Researcher: The target is a (2Fe-2S) ferredoxin domain-containing protein from Bacteroidota.

Target sequence: MNIKVCVGSSCHLKGSYDVIEVFKEILKKYDVEDLVDLQASFCLGFCSQGVTVKADDLDEPTVKQIGKDELFIHNVNKDNAEELFAKEIYPLLNLK

Starting minibinder: SEIIERAAGRMKILLDMVGKQSKEELEDMFDAILDEDLEEAKEQGMEEEAKAAFAGMKAEFEAKLDAAYS

Folding the sequences together gives this model.
């Protein structure tokens, strides 16, 4: 699984940097560093209110269960990143 | 120089992704970032300063990627 954080000009770079650093800590806390590659991505136009995060490179069982091969999470910041990860991303890793 | 500082911060982020994303992908993203930032710099009357800074950053970025992926 890849977690991509937007670094485009419509995403605030200062916010993207903080989100990336918090995700590094989250991946360690949840013991999933070997399952997740944290990456950068160019924004797809969803960053008007915050940092967009995309989970992709999902395996076939996960894609079939949620009906899509990627997941976008909007308005991510250092204060809500762990809650959003635990709610939206971490269950996808635990399905296996 | 806020435009220049933000571009430098994004260069640092992309350098952290060495080994996690391909060299070509990282180079393409930084080129796109600098193109966008140059347009913002033109709107603010900073084109000459931004061009000089971005040329140096691009050279540094490419050198660091070449060393890491060689």
């Amino acid at each position: 699984m890849n977690i991509k954080v937007c670094v485009g000009s419509s995403c605030h770079l200062k916010g993207s940097y903080d989100v990336i650093e918090v995700f590094k800590e989250i991946l360690k806390k949840y013991d999933v560093e070997d399952l997740v590659d944290l990456q950068a991505s160019f924004c797809l136009g969803f960053c008007s209110q915050g940092v967009t995060v995309k989970a992709d490179d999902l395996d076939e069982p996960t894609v079939k269960q949620i009906g899509k091969d990627e997941l976008f999470i909007h308005n991510v910041n250092k204060d809500n990143a762990e809650e959003l990860f635990a709610k939206e991303i971490y269950p996808l890793l635990n399905l296996k | 120089s806020e435009i220049i500082e933000r571009a430098a911060g994004r260069m640092k982020i992309l350098l952290d992704m060495v080994g996690k994303q391909s060299k070509e992908e990282l180079e393409d993203m930084f080129d796109a970032i600098l193109d966008e930032d140059l347009e913002e710099a033109k709107e603010q009357g900073m084109e000459e300063e931004a061009k000089a800074a971005f040329a140096g950053m691009k050279a540094e970025f490419e050198a660091k990627l070449d060393a890491a992926y060689s």

Modeller: All structures and binding outcomes here are computed predictions, and none has been measured.

Researcher: Is the binder mutation K20T a gain-of-affinity substitution?

Modeller: No, predicted affinity is about the same. In the binder's loop, K20 uses its backbone to hydrogen-bond to target Q39. Threonine keeps that bond, rests against target D37 and bonds to the backbone of target L38. These additions bring no clear benefit, so the starting design remains the running best.

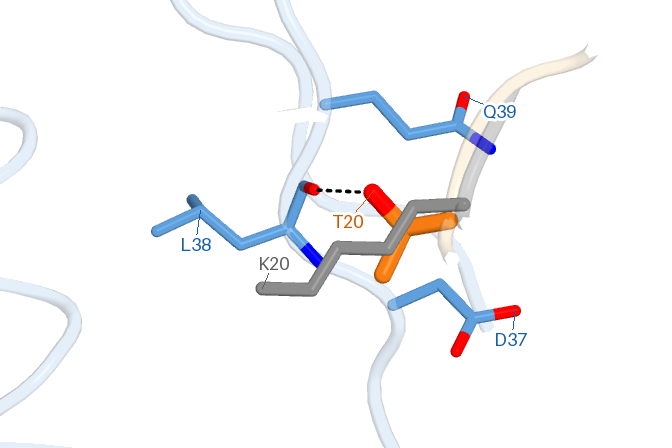
Binder K20T, with the old side chain gray, the new one orange, and target D37, L38 and Q39 blue. Here and below, any dashes link polar atoms that lie close in one sampled model; only those that persist from model to model count as bonds in the text.

Researcher: Compared with the running best, does the candidate with A7L and K20R bind better?

Modeller: No, predicted binding is on a par. Binder position 7, in helix 1, makes no lasting target contact before or after. R20 keeps the backbone bond to target Q39 and adds a salt bridge to target D37, while binder M17 reaches target A40. Neither mutation is kept.

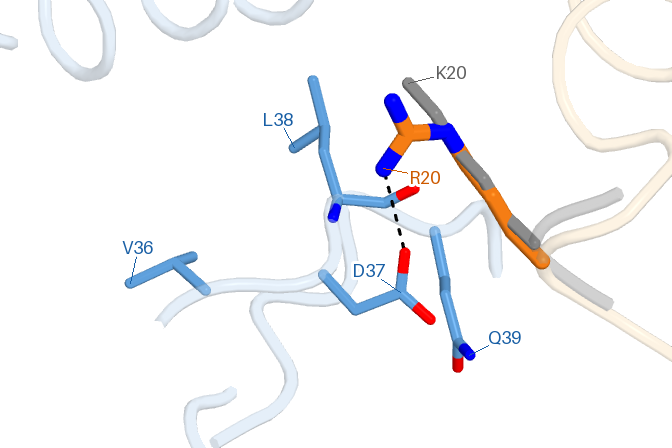
Binder K20R beside target V36, D37, L38 and Q39.

Researcher: How is binding affected by A7L alone?

Modeller: It isn't, really, in the prediction. The leucine still finds no steady partner. Elsewhere, binder R10 trades its hydrogen bond to the target V7 backbone for one to target S9, binder D37 also bonds to that serine, and binder M17 meets target A40. Alanine stays.

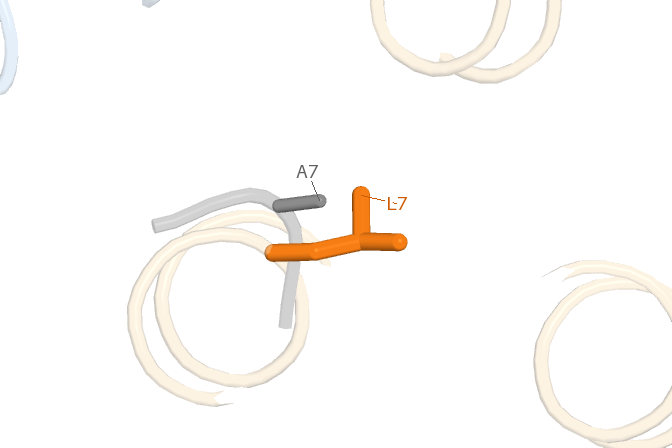
Binder A7L, with no target residue near enough to draw.

Researcher: Tell me whether the candidate with K12W and Q21F gains or loses affinity.

Modeller: It loses predicted affinity and is dropped. Binder K12, in helix 1, only grazes target Y17, while the loop's Q21 lies against target Q39 and hydrogen-bonds to the target A40 backbone. Phenylalanine's side chain cannot make that bond, which may matter, but the candidate has no reliable placement and either mutation could be responsible.

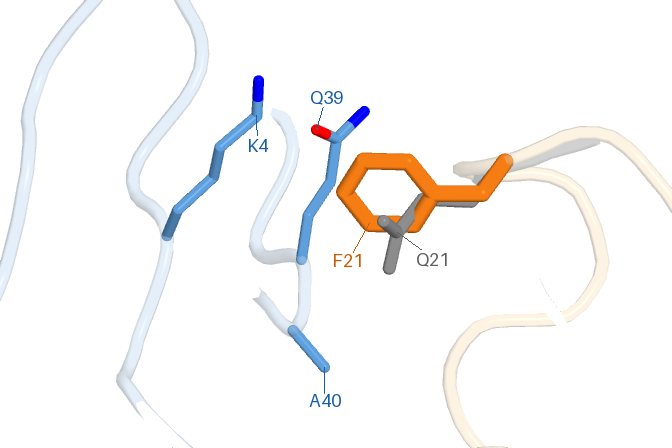
Binder Q21F, overlaid on the earlier pose, with target K4, Q39 and A40.

Researcher: Do I13R and Q21E together give a gain in affinity?

Modeller: No, they greatly reduce predicted affinity, and both are discarded. Binder I13, in helix 1, sits among target V7, Y17 and I20. The new binding position is uncertain, but a charged arginine plausibly suits that hydrophobic patch poorly. Glutamate also lacks the amide hydrogen that binder Q21 offers the target A40 backbone.

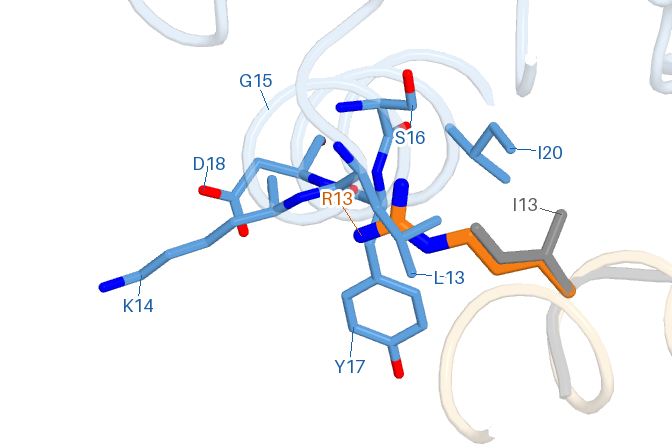
Binder I13R, overlaid on the earlier pose, near target L13, S16, Y17 and I20.

Researcher: Against the running best, does R10M with K20Y improve binding?

Modeller: Yes, predicted binding improves greatly. In helix 1, binder R10 touches target V7 and bonds to its backbone; methionine gives up the bond and lies against target V7 and G8. Binder Y20 replaces the backbone bond to target Q39 with packing against target K24 and L38.

Binder D16 also gains contact with target Y17 and K24, and binder M17 with target A40, while binder I13, M29 and E36 lose touch with target I20, A40 and F42, respectively. Better nonpolar packing may explain the gain, though neither mutation can claim it alone. This candidate becomes the running best.

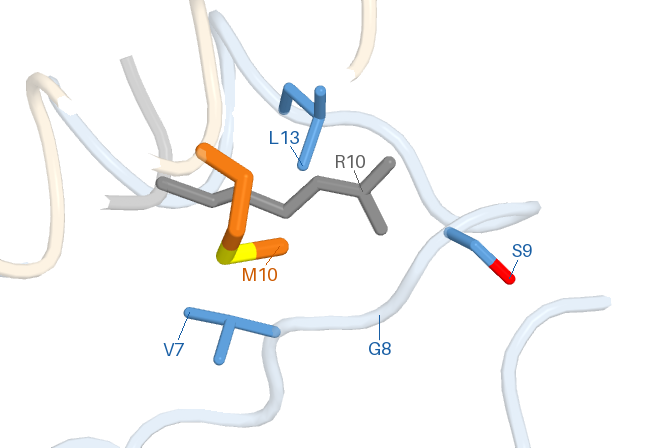
Binder R10M beside target V7, G8, S9 and L13.

Researcher: How is binding affected by R6G and M10E?

Modeller: Negatively, the predictions say, so neither carries forward. Binder R6, in helix 1, touches target S9 and bonds to its backbone, whereas glycine only skims target L13. Binder E10 touches target L13 in place of V7 and G8. Glycine may loosen the helix, and a charge may be unwelcome beside these nonpolar side chains.

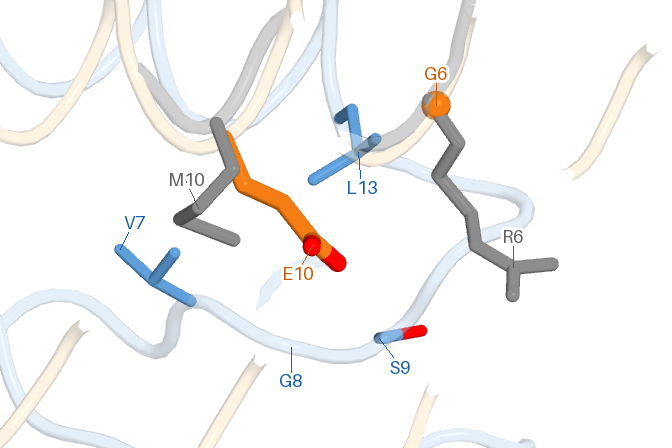
Binder M10E and R6G with target V7, G8, S9 and L13.

Researcher: Tell me whether Y20W gains or loses affinity.

Modeller: It loses a great deal of predicted affinity, so tyrosine stays. Binder Y20 rests against target K24 and L38, but with tryptophan the binder cannot be placed confidently. Perhaps the larger ring system fits poorly, or the hydroxyl is missed. Being aromatic appears not to be enough.

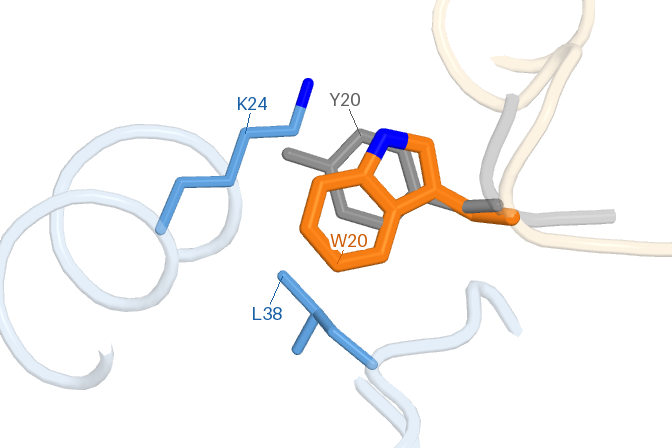
Binder Y20W beside target K24 and L38.

Researcher: Is D16L with M17Y a gain-of-affinity pair?

Modeller: No, it reduces predicted affinity and is set aside. Both positions are in helix 1. Binder D16 forms a salt bridge with target K24, despite lying near the like charge of target E21. Leucine touches target Y17, I20 and E21 but forfeits the bridge. The new tyrosine keeps methionine's contacts with target I20, Q39 and A40 and adds L38. The lost bridge or the rigid ring could outweigh the extra packing.

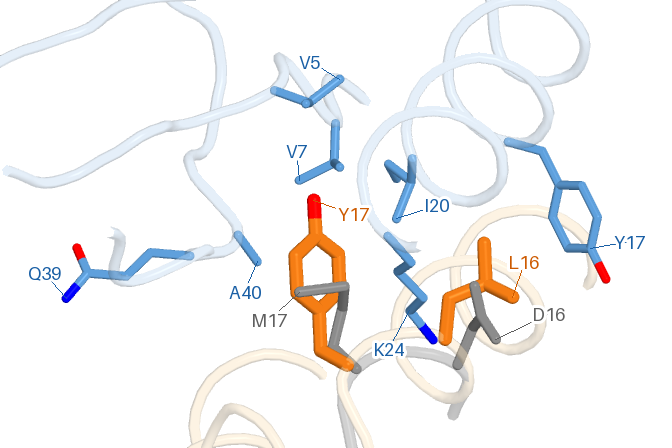
Binder M17Y and D16L with target Y17, I20, K24, Q39 and A40.

Researcher: Compared with the running best, does R6H with A32Q bind better?

Modeller: Yes, predicted binding improves. Binder H6 loses arginine's bond to the target S9 backbone and only brushes target G8, S9, S10 and L13. In helix 2, binder Q32 leans on target F42, as alanine does. The contacts don't explain the gain or show which mutation provides it. Both join the running best.

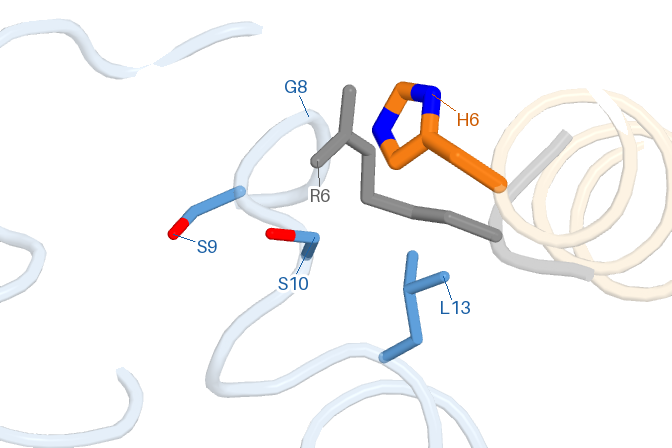
Binder R6H beside target G8, S9, S10 and L13.

Researcher: How is binding affected by D16Y and Y20L?

Modeller: Very negatively, as computed, and no dependable arrangement emerges. The pair removes both binder D16's salt bridge to target K24 and the ring lying against target K24 and L38. Disturbing both partners of that lysine may be the problem. The running best stands.

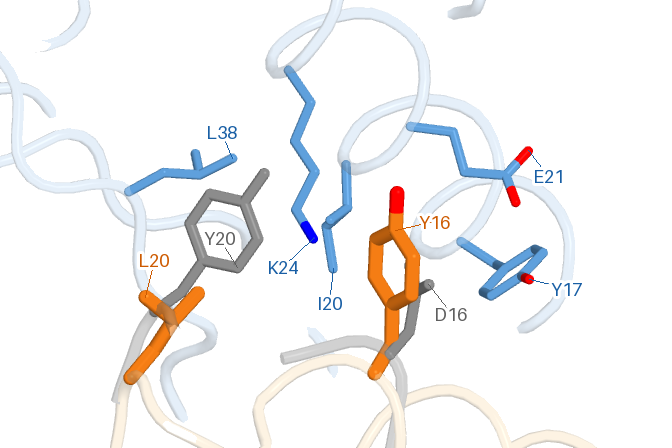
Binder D16Y and Y20L with target Y17, I20, E21, K24 and L38.

Researcher: Tell me whether M10K gains or loses affinity.

Modeller: It loses predicted affinity. In the running best, binder M10 touches target V7 and L13; lysine keeps only the latter. The earlier glutamate also loses target V7, which suggests that this spot prefers an uncharged, greasy side chain. Methionine stays.

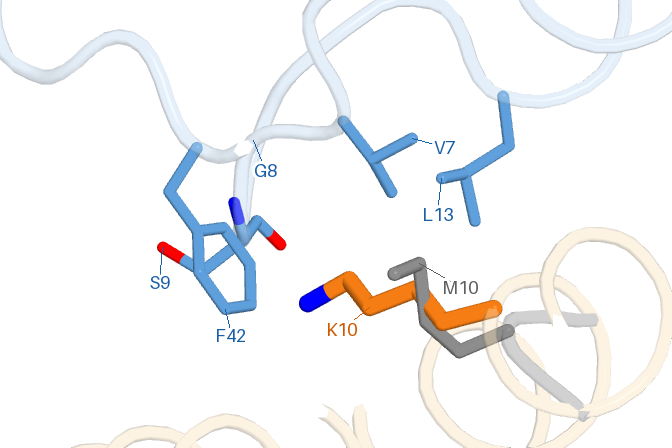
Binder M10K with target V7, G8, S9, L13 and F42.

Researcher: Do H6N and Q21Y raise affinity?

Modeller: No, predicted affinity falls sharply, and neither is kept. Binder H6 has only glancing contacts around target S9, while binder Q21 bonds to the target A40 backbone. A bulky tyrosine may be unable to reproduce that bond, but the new contacts are too uncertain to read, and asparagine may contribute.

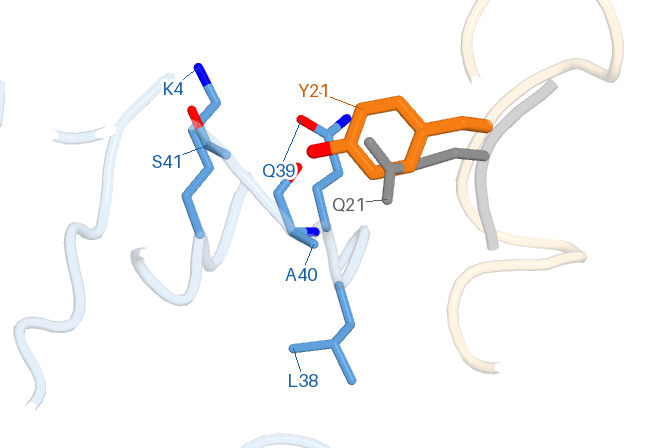
Binder Q21Y, overlaid on the earlier pose, with target K4, L38, Q39, A40 and S41.

Researcher: Does I13M with Y20F improve binding over the running best?

Modeller: No, predicted binding declines steeply, leaving no trustworthy complex. Methionine replaces the branched binder I13, now against target V7, L13 and Y17, and phenylalanine removes the hydroxyl from the ring beside target K24 and L38. This candidate cannot separate their effects, and it is dropped.

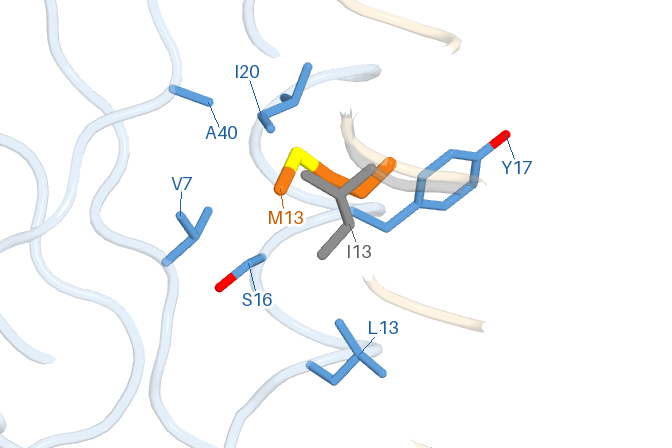
Binder I13M among target V7, L13, S16, Y17, I20 and A40.

Researcher: How is binding affected by Y20H and Q21E?

Modeller: Negatively, by a wide predicted margin, with the binder's placement unresolved. Histidine offers target K24 and L38 a smaller, more polar ring, and glutamate cannot donate glutamine's hydrogen bond to target A40. Either could unsettle the binder's loop, which stays as it is.

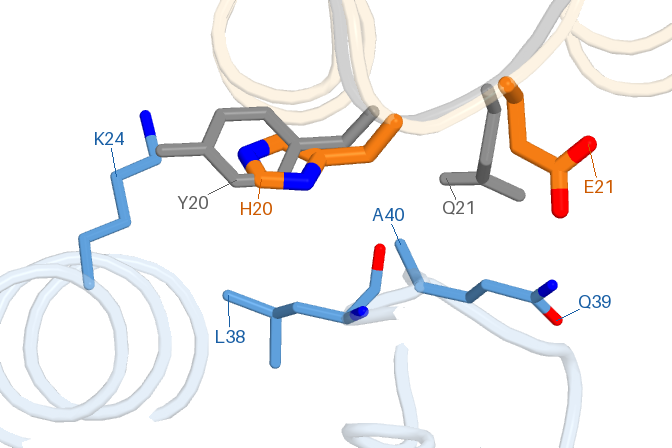
Binder Y20H and Q21E, overlaid on the earlier pose, with target K24, L38, Q39 and A40.

Researcher: Tell me whether M17Q with Y20K gains or loses affinity.

Modeller: It loses heavily in predicted affinity and is rejected. Binder M17 spans target I20, L38, Q39 and A40, and binder Y20 also covers target L38. No convincing bound structure appears, perhaps because polar replacements serve that surface poorly. The starting design does dock with lysine at position 20, so lysine is not prohibitive in every setting.

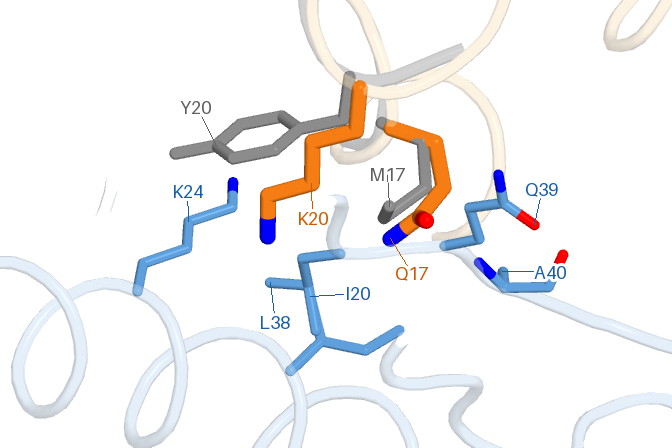
Binder M17Q and Y20K, overlaid on the earlier pose, with target I20, K24, L38, Q39 and A40.

Researcher: Is I33S a gain-of-affinity substitution?

Modeller: Yes, predicted affinity improves. Binder I33, in helix 2, presses against target F42, while serine hardly reaches it. Reduced contact doesn't itself explain a gain, though a smaller side chain might let its neighbours settle more comfortably. S33 enters the running best.

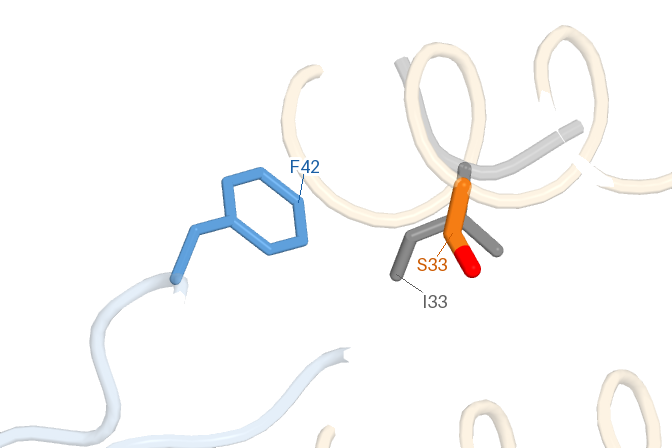
Binder I33S beside target F42.

Researcher: Compared with that running best, does I13M alone improve binding?

Modeller: No, predicted binding declines greatly. Methionine keeps isoleucine's contacts with target V7, L13 and Y17 and adds I20, while binder M29 gains target A40. Those contacts don't account for the loss; the site may need isoleucine's compact, branched shape. Isoleucine stays.

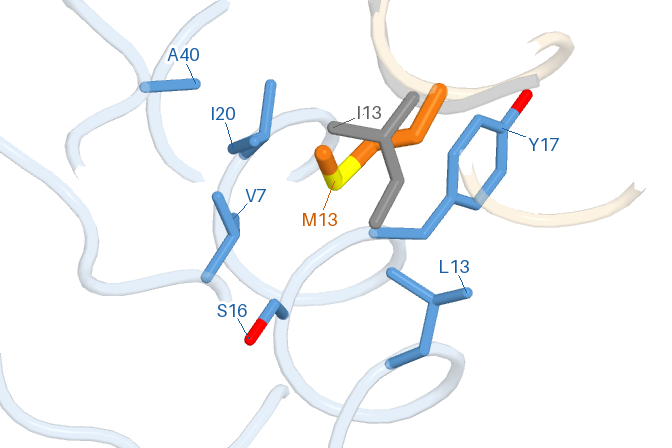
Binder I13M with target V7, L13, S16, Y17, I20 and A40.

Researcher: How is binding affected by M29V and S33F?

Modeller: Very negatively, in the prediction. In helix 2, binder M29 lies against target S41 and F42, which valine scarcely reaches. Binder F33 meets target G8, S9 and F42, and binder Q21 and E36 gain contacts too. However, binder K12 and D16 lose target Y17, and binder I13 loses target V7. The changes in helix 2 may tilt helix 1 away from its patch. Neither is kept.

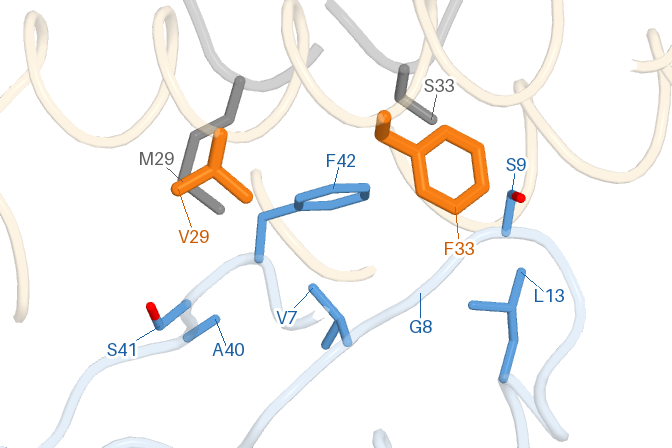
Binder M29V and S33F with target V7, G8, S9, A40, S41 and F42.

Researcher: Which design is best overall?

Modeller: The candidate carrying R6H, R10M, K20Y, A32Q and I33S. It is predicted to bind far better than the starting design, with a confidently modelled interface.

Final sequence: SEIIEHAAGMMKILLDMVGYQSKEELEDMFDQSLDEDLEEAKEQGMEEEAKAAFAGMKAEFEAKLDAAYS

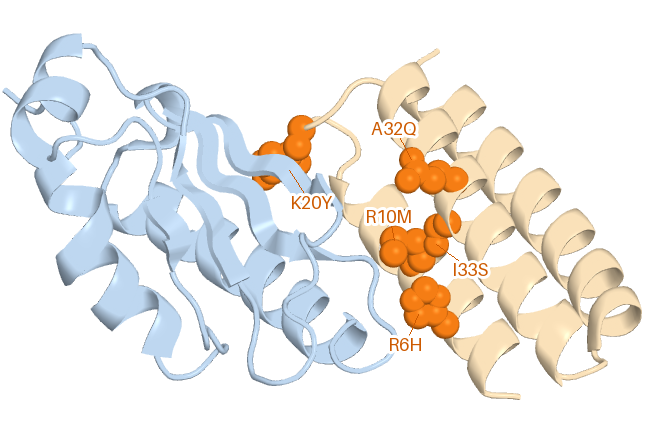
The final complex, with the target pale blue, the binder pale orange, and side chains that differ from the start as orange spheres.

Researcher: What does this target want from a binder?

Modeller: The predictions favor a nonpolar face on helix 1: binder M10 against target V7 and L13, binder I13 against target V7, L13 and Y17, and binder M17 across target I20, L38, Q39 and A40. Alongside, binder K12 and D16 touch target Y17, and the aspartate forms a salt bridge with target K24. In the loop, they favor binder Y20 against target K24 and L38, and binder Q21's amide bonding to the target A40 backbone. Single mutations support binder M10, I13 and Y20; the case for D16, M17 and Q21 rests on contacts and paired changes.

In helix 2, binder M29 and Q32 cover target F42, with a small serine favored at position 33. Binder H6, which arrives together with Q32, bonds to the target G8 backbone in the final model and rests against target S9, S10 and L13.

The predictions argue against charge at binder position 10, replacing I13 or Y20 even with similar residues, and, less certainly, giving up Q21's amide or D16's salt bridge, or adding bulk at position 33. Extra contacts alone are a poor guide to predicted affinity here, and the shape and chemistry of each side chain appear to matter more.